# Nanobody design against a Glycomyces SnoaL-like enzyme

The target is a predicted SnoaL-like aldol condensation-catalyzing enzyme from Glycomyces, or possibly one domain of it.

Target sequence: MTTDKKQIIRTALAELFGSGGTDALEPYLKDDFTDRGPGIVASGKDEWLEAVRRIPAADMKIEIRLLLEDGDHVTMLSRRWLPWAGHWIAAADVWRFEGDRIAEHVEVFQPIPEDAAAPVPHSLMP

Starting nanobody (VHH), numbered sequentially along the chain: QVQLVESGGGLVQTGDSLRLSCAASGRTYLIVMMGWFRQAPGKERELVAAIKFYGGPTYYADFAKGRFTISRDNAKNMLYLRMSSLKPEDTAVYYCAASTRFTDDYGESEFAYWGQGTQVTVSS

Here is the predicted structure of the unmutated complex.
């Protein structure tokens, strides 16, 4: 059975930004999973699970614009609503798999300019 | 990344009120918590009040409860500290501080960004 890495990510994000839960993702994280990004920096699955609990992800919004798989990597371009900032950001995320388990996640983002109320005009952004 | 500038300090009398302001600039969308600290001469810097931008109760030190109110204006990237019933013991440099990491703690080490401080002097 070929692992559908994109579907693992979609299911995990739907739960996280829906209820704030991590049940769908947790079995797919390696014990030494690492996360590097502006909101979470974690070395190890348990550290990550503790950190993500503090993030009010259910109050955020996510709009996936691109989700690509190439070999062991899944890459996403999305926009996110940050309620604490009252602002939209554009985010890029990369997950690296080892087999059917996630070994690493990296995230970068920047603000979407306020005068970009119209969506980005092609498939990558609104 | 984030810059903080305090204002509103000054010389006041016992019993007066004063509002401190803190303007945040730069990558302010990273800020998830802000607080006010103070440092009196010869004393360690201590937390006065803190507010999480993502909800939950505000924190007040015991000496501030009932007298001080922390608030923010998200649209203007401003943090405020309204201080009432001021006492000579409140004389200190007041610092605005910000955190970009989600945390359950309010310790000084959780705040990565600091202003230069504004002096509050309360005379007898």
């Amino acid at each position: 059975m070929t692992t559908d890495k994109k579907q693992i990510i979609r299911t995990a994000l739907a739960e996280l930004f829906g209820s704030g839960g991590t049940d769908a993702l947790e079995p797919y994280l390696k014990d030494d999973f690492t996360d590097r990004g502006p909101g979470i920096v974690a070395s190890g699955k348990d550290e990550w699970l503790e950190a993500v609990r503090r993030i009010p992800a259910a109050d955020m919004k996510i709009e996936i614009r691109l989700l690509l798989e190439d070999g062991d990597h899944v890459t996403m371009l999305s926009r996110r609503w940050l309620p604490w900032a009252g602002h939209w950001i554009a985010a890029a995320d990369v997950w690296r798999f080892e087999g059917d388990r996630i070994a690493e996640h990296v995230e970068v983002f920047q603000p979407i300019p306020e005068d970009a109320a119209a969506p980005v005009p092609h498939s990558l952004m609104p | 990344q984030v810059q903080l500038v305090e204002s509103g300090g000054g010389l006041v009398q016992t019993g007066d009120s004063l509002r401190l302001s803190c303007a945040a600039s730069g990558r302010t969308y990273l800020i998830v918590m802000m607080g006010w600290f103070r440092q009196a001469p010869g004393k360690e810097r201590e937390l006065v009040a803190a507010i999480k931008f993502y909800g939950g109760p505000t924190y007040y030190a015991d000496f501030a409860k009932g007298r001080f109110t922390i608030s923010r204006d998200n649209a203007k990237n401003m943090l405020y500290l309204r201080m009432s019933s001021l006492k000579p013991e409140d004389t200190a440099v007041y610092y605005c501080a910000a955190s970009t990491r989600f945390t359950d703690d309010y310790g000084e080490s959780e705040f990565a960004y600091w202003g230069q401080g504004t002096q509050v002097t309360v005379s007898s």

All structures and binding outcomes here are computed predictions, and none has been measured experimentally.

## Phe102Ile

In the starting design, the first lead, the binder's CDR3 residue Phe102 rests against target Arg54, Ile55, Pro56 and Trp84. Changing it to isoleucine is computed to be strongly unfavorable. The mutant cannot be placed reliably on the target. Isoleucine is still hydrophobic, so the site probably needs the reach and flat face of an aromatic ring.

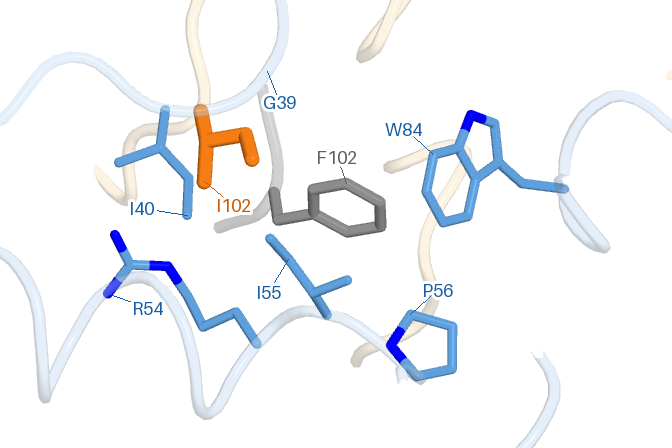
Phe102Ile among target Arg54, Ile55, Pro56 and Trp84, with the old side chain in gray, the new one in orange and target residues in blue. Throughout, dashed lines are the polar contacts of just the one model drawn; some don't hold up in repeat predictions, and the text doesn't count them.

## Leu30Tyr + Phe102Thr

Leu30 in CDR1 touches target Phe109, while Phe102 covers the target patch from Arg54 to Pro56, plus Trp84. The pair is computed to be unfavorable. No dependable binding mode emerges. Small, polar threonine would plausibly leave the patch uncovered, but its effect cannot be separated from that of the tyrosine.

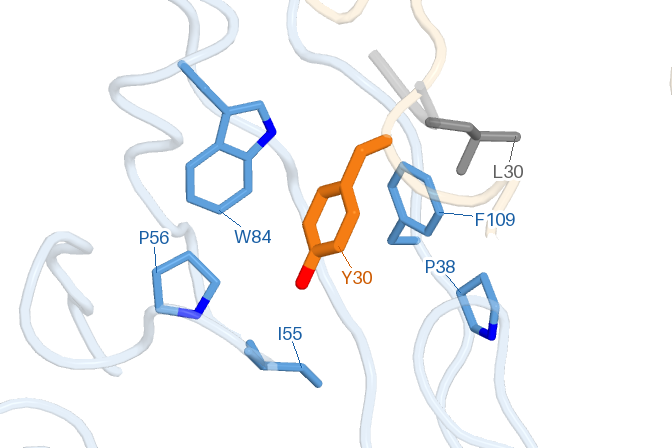
Leu30Tyr, shown with target Pro38, Trp84 and Phe109.

## Tyr29Lys

The binder's Tyr29, also in CDR1, lies against target Phe109 and Pro111. Lysine here is computed to be highly unfavorable. The model settles on no clear complex, probably because a flexible, charged side chain is a poor partner for these nonpolar rings.

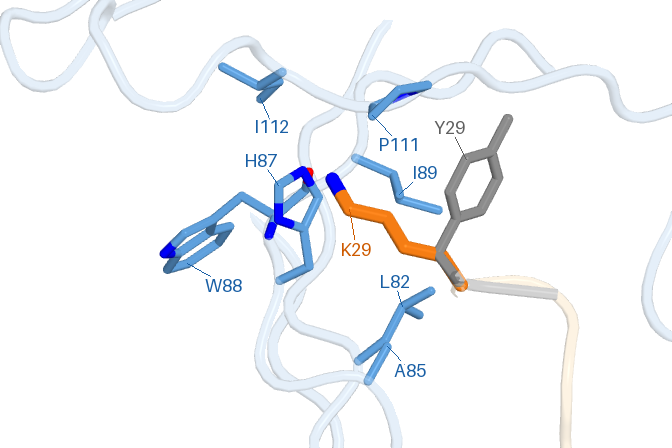
Tyr29Lys overlaid on the lead's pose, near target Leu82, His87, Ile89 and Pro111.

## Phe102Arg

This edit puts arginine in place of the CDR3 ring that meets target Arg54, Ile55, Pro56 and Trp84. The result is computed to be very unfavorable, and the binder's position becomes uncertain. Arginine has the length, but it would bring positive charge onto a largely hydrophobic patch beside the target's own Arg54.

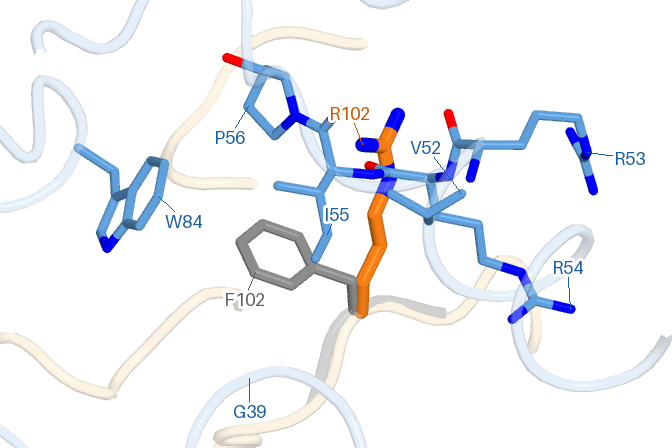
Phe102Arg overlaid on the lead's pose, beside target Arg54, Ile55, Pro56 and Trp84.

## Tyr29Ile + Tyr54His

Binder Tyr29 contacts target Phe109 and Pro111, and binder Tyr54 in CDR2 contacts target Pro56. Together the edits are computed to be favorable, and this mutant becomes the current lead.

The binder moves somewhat on the target. Ile29 keeps the old partners and adds target Leu82 and His87. His54 lies against target Pro56, Asp59, Pro83 and Trp84, and hydrogen-bonds to Asp59. Binder Arg27 also comes to touch target Phe109. The smaller side chains may allow a closer fit, though neither edit can be credited alone.

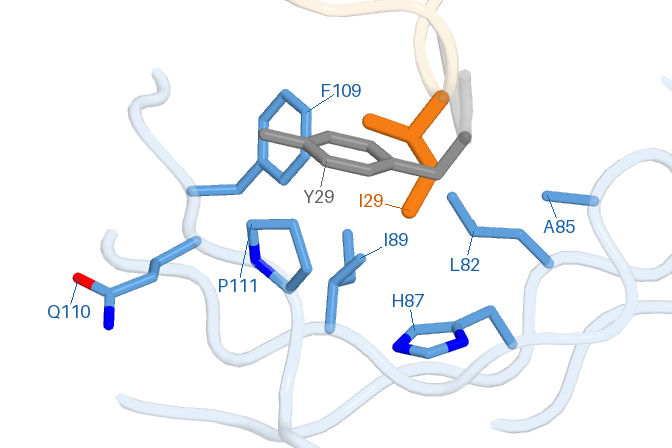
Tyr29Ile among target Leu82, His87, Ile89, Phe109 and Pro111.

## Gly56Asp + Phe111Tyr

Neither the binder's Gly56 (CDR2) nor its Phe111 (CDR3) has a lasting contact with the target. This combination is computed to be favorable, so both edits join the current lead.

The new residues also stay clear of the target. Elsewhere, framework Asn74 gains a hydrogen bond to the backbone of target Ala85, and binder His54 loses touch with target Trp84. Any benefit is presumably indirect, perhaps through loop shape.

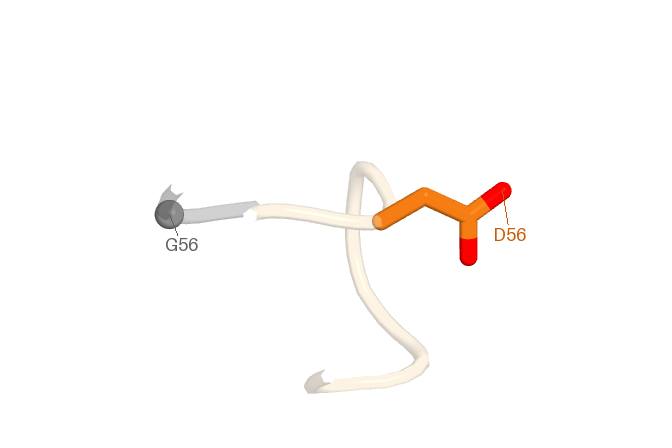
Gly56Asp with the earlier binder overlaid on the mutant's pose, and no target residue near enough to show.

## Pro57Ile

Pro57 is another CDR2 residue with no persistent target partner. Isoleucine in its place is computed to be favorable and is carried forward. Ile57 does not engage the target either, so contacts do not explain the gain. Removing proline's backbone constraint may let the loop sit better.

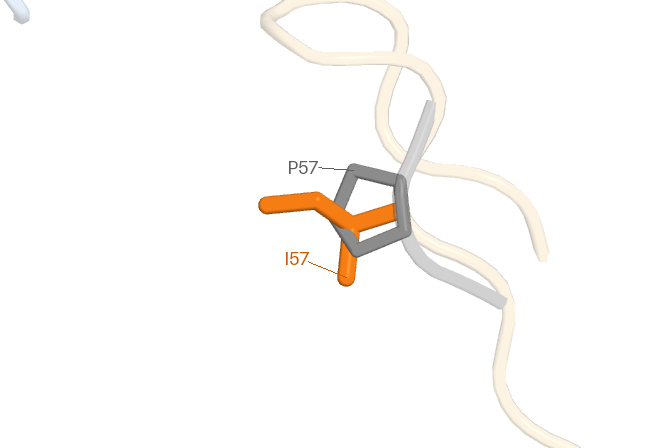
Pro57Ile, with no target residue near enough to show.

## Phe53Met + Phe102Leu

In the current lead, CDR2's Phe53 only grazes target Trp84, whereas Phe102 sits against target Arg54, Ile55, Pro56 and Trp84. Replacing both rings is computed to be markedly unfavorable. The mutant finds no well-defined placement. Leucine may share isoleucine's shortcomings at position 102, although the methionine could contribute.

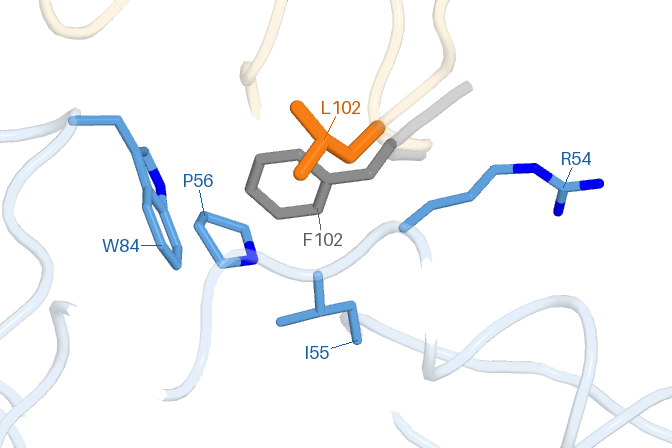
Phe102Leu overlaid on the lead's pose, with target Arg54, Ile55, Pro56 and Trp84.

## Phe53Trp + Asp104Leu

Binder Phe53 brushes target Trp84, and Asp104 in CDR3 forms a salt bridge with target Arg54. The double edit is computed to be strongly unfavorable, leaving no trustworthy model of the complex. Leucine cannot pair with the arginine's charge, and tryptophan may be too bulky at position 53. Either could be responsible.

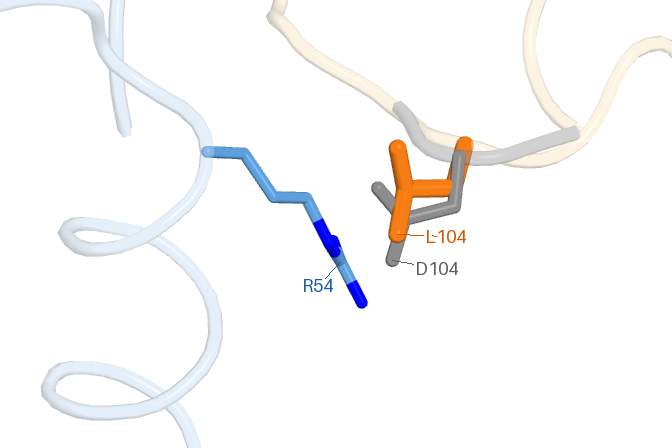
Asp104Leu next to target Arg54.

## His54Tyr + Phe102Gly

The binder's His54 touches target Pro56 and Pro83 and hydrogen-bonds to Asp59; its Phe102 covers the neighboring patch. Restoring the original tyrosine while removing the Phe102 side chain is computed to be highly unfavorable. How this mutant would dock is unresolved. Glycine leaves nothing to fill the patch, a likely cause that is not isolated here.

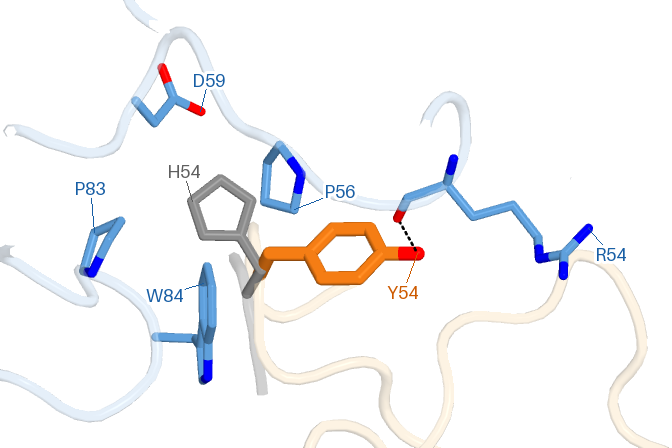
His54Tyr with target Pro56, Asp59, Pro83 and Trp84.

## Leu30Tyr + Phe53Ile

Binder Leu30 leans on target Phe109, and binder Phe53 makes slight contact with target Trp84. This mutant is computed to be very unfavorable.

Locally it looks sound: Tyr30 keeps the Phe109 contact and hydrogen-bonds to that residue's backbone, while Ile53 rests on Trp84. However, binder Arg27 loses its hydrogen bond to the Phe109 backbone, and binder Asn74 loses its bond to the Ala85 backbone. The new contacts apparently do not make up for what they disturb.

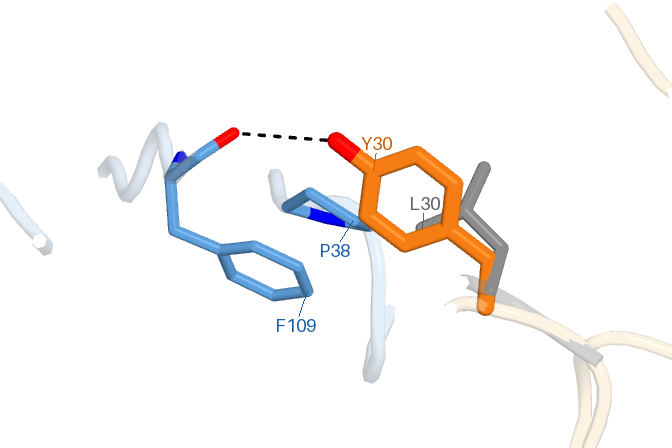
Leu30Tyr beside target Pro38 and Phe109.

## Ile29Leu + Phe102Leu

In the current lead, Ile29 nestles among target Leu82, His87, Ile89 and Phe109, and Phe102 meets target Arg54, Ile55, Pro56 and Trp84. Leucine at both positions is computed to be sharply unfavorable.

The binder is modelled on another surface altogether. Leu29 touches target Glu15, Asp23 and Ala24, while Leu102 touches target Tyr28, Asp100 and Arg101, with a backbone hydrogen bond to the last. Altering both hydrophobic anchors, even conservatively, seems to erase the preference for the original site.

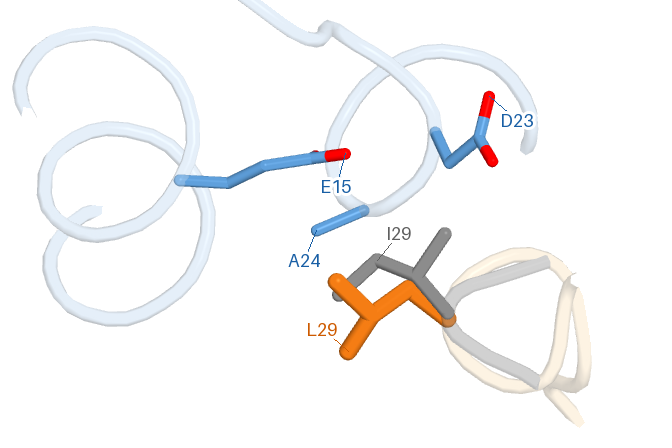
Ile29Leu with the earlier binder overlaid on the mutant's pose, near target Glu15, Asp23 and Ala24.

## Ile29Phe + His54Tyr

These edits return aromatic six-membered rings to the positions of Ile29, which touches target Leu82, His87, Ile89 and Phe109, and His54, which bonds to target Asp59. They are computed to be strongly unfavorable.

Tyr54 keeps the histidine's partners, including the hydrogen bond. Phe29 retains target Ile89 and Phe109 and reaches Gln110 and Pro111, but gives up Leu82 and His87. That suggests a poorer fit for the larger ring, though the tyrosine may carry a cost too.

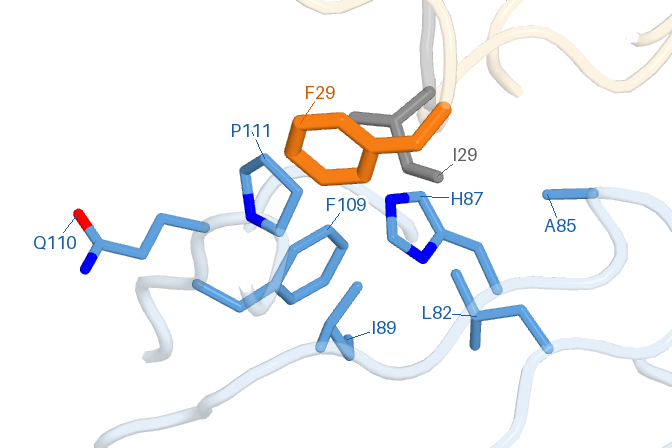
Ile29Phe among target Leu82, His87, Ile89, Phe109, Gln110 and Pro111.

## Ile29Val + His54Met

Here binder Ile29, in the target's Leu82 and Phe109 cluster, is shortened, and binder His54, the partner of target Asp59, becomes nonpolar. The combination is computed to be highly unfavorable.

The binder adopts another orientation. Val29 only skims target His87 and Pro111, and Met54 lies against target Ile55, Pro56 and Trp84 with no bond to Asp59. Valine is probably too short, and methionine lacks a side-chain hydrogen-bond donor.

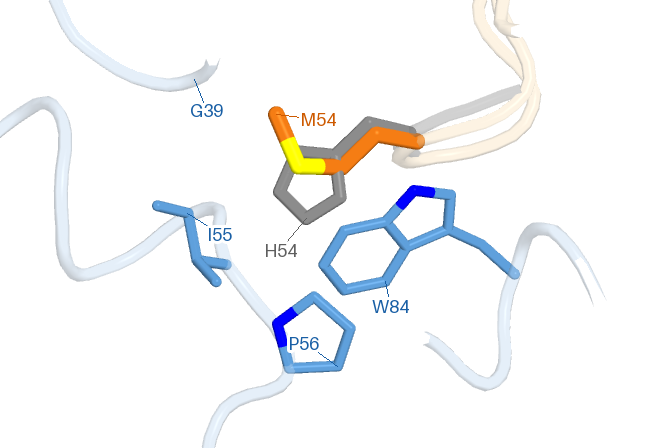
His54Met with the earlier binder overlaid on the mutant's pose, near target Ile55, Pro56 and Trp84.

## His54Lys + Asp104Glu

Both edits change polar pairings: binder His54 with target Asp59, and binder Asp104 with target Arg54. The outcome is computed to be very unfavorable.

Lys54 forms a salt bridge with Asp59 and still touches target Pro56, but not Pro83. Glu104 keeps the negative charge yet holds no contact with the target. Side-chain shape and length therefore appear to matter as well as charge.

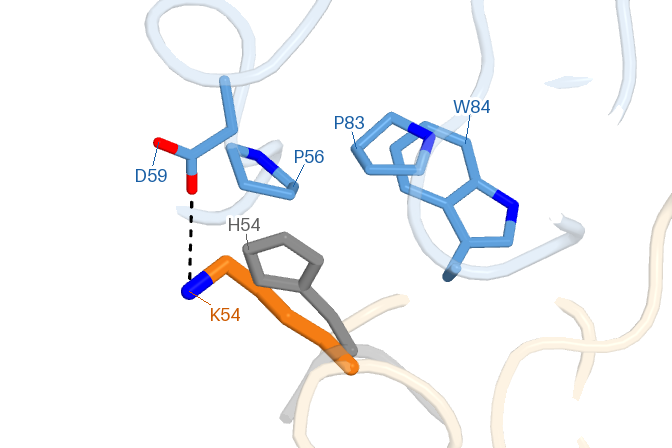
His54Lys with target Pro56, Asp59, Pro83 and Trp84.

## Ile31Glu + Phe53Tyr

The binder's Ile31 (CDR1) and Phe53 each make only glancing contact with target Trp84. Making both more polar is computed to be markedly unfavorable. No reliable arrangement of the complex is found. A charge and a hydroxyl may be costly to bury near the tryptophan, or may unsettle the binder's loops.

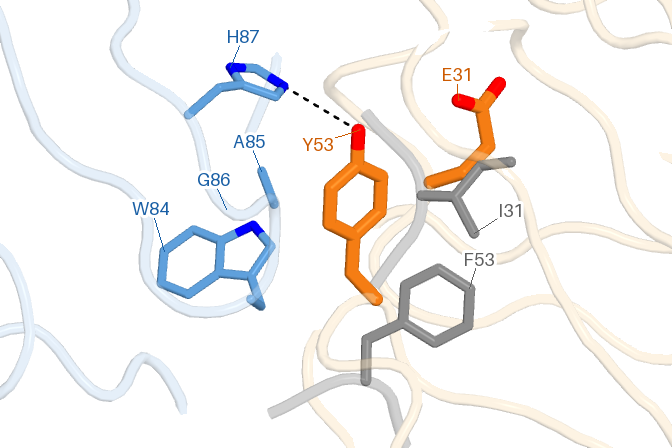
Ile31Glu + Phe53Tyr near target Trp84, Ala85, Gly86 and His87.

## Asp104Trp

This edit alone replaces the CDR3 aspartate that pairs with target Arg54. It is computed to be strongly unfavorable, and the binder's placement becomes doubtful. Tryptophan removes the charge and adds bulk. Taken with the leucine and glutamate mutants, this suggests that the position needs a short acidic side chain.

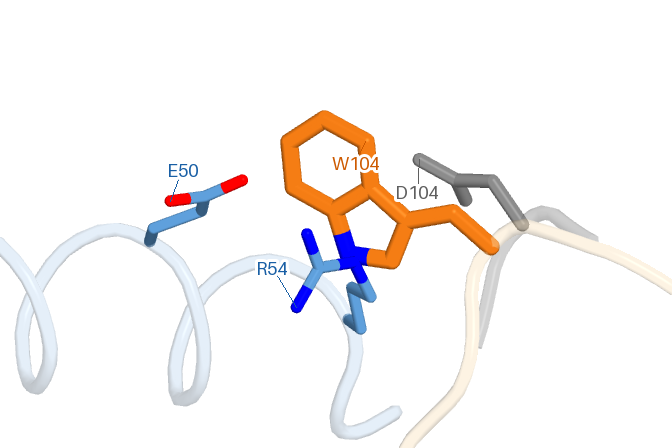
Asp104Trp overlaid on the lead's pose, near target Glu50 and Arg54.

## Gly55Lys

Binder Gly55, next to His54 in CDR2, has no consistent target contact. Lysine at this position is computed to be favorable, and the mutant takes over as the current lead.

Lys55 just reaches target Asp59, and binder Phe53 now sits more firmly against target Trp84. Attraction to the aspartate may help, although no salt bridge is modelled.

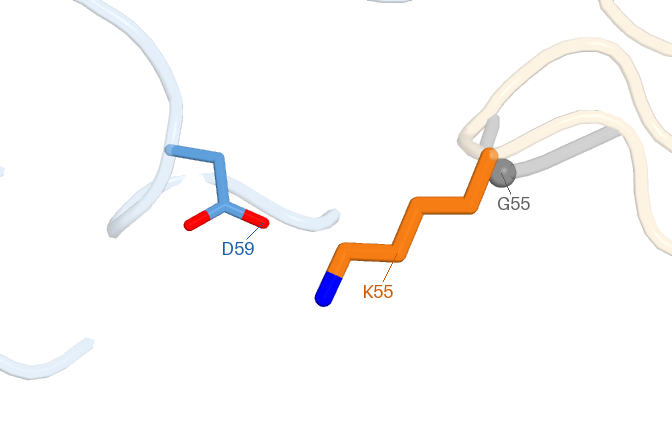
Gly55Lys near target Asp59.

## The resulting design

The best design overall carries Tyr29Ile + Tyr54His + Gly55Lys + Gly56Asp + Pro57Ile + Phe111Tyr. Relative to the start, it is computed to be much more favorable, and its interface is predicted with confidence.

Final sequence: QVQLVESGGGLVQTGDSLRLSCAASGRTILIVMMGWFRQAPGKERELVAAIKFHKDITYYADFAKGRFTISRDNAKNMLYLRMSSLKPEDTAVYYCAASTRFTDDYGESEYAYWGQGTQVTVSS

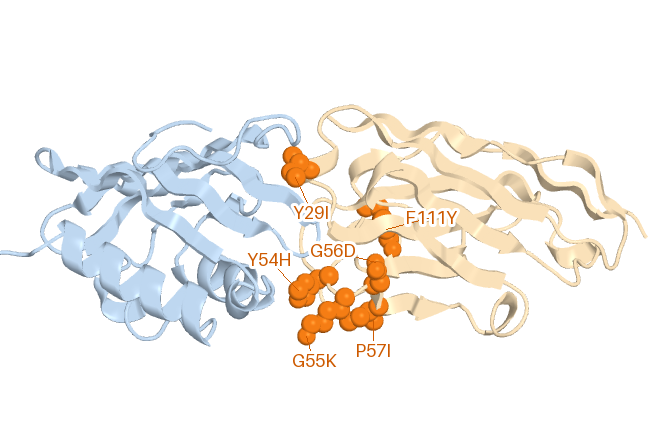
The final complex, with the target in pale blue, the binder in pale orange and side chains that differ from the start as orange spheres.

## What this target wants from a binder

The predictions favor two hydrophobic anchors. One is phenylalanine at binder position 102, against target Arg54, Ile55, Pro56 and Trp84. The other is isoleucine at position 29, against target Leu82, His87, Ile89, Phe109 and Pro111. Binder Leu30 adds cover on target Phe109, and binder Val32 and Phe53 on target Trp84.

Around these, the favored polar links are binder His54 to target Asp59 and binder Asp104 to target Arg54. Binder Arg27, Arg72 and Asn74 hydrogen-bond to the target backbone at Phe109, Trp84 and Ala85, respectively. The predicted room for improvement lies at the edge of CDR2, where lysine at 55 and isoleucine at 57 each help with little or no direct contact.

The predictions argue against nonaromatic residues at binder position 102, positive charge at 29 and a bulky neutral residue at 104. Other replacements for Ile29, Leu30, Ile31, Phe53 and His54 also fare poorly, but only in combinations, so their individual costs remain uncertain.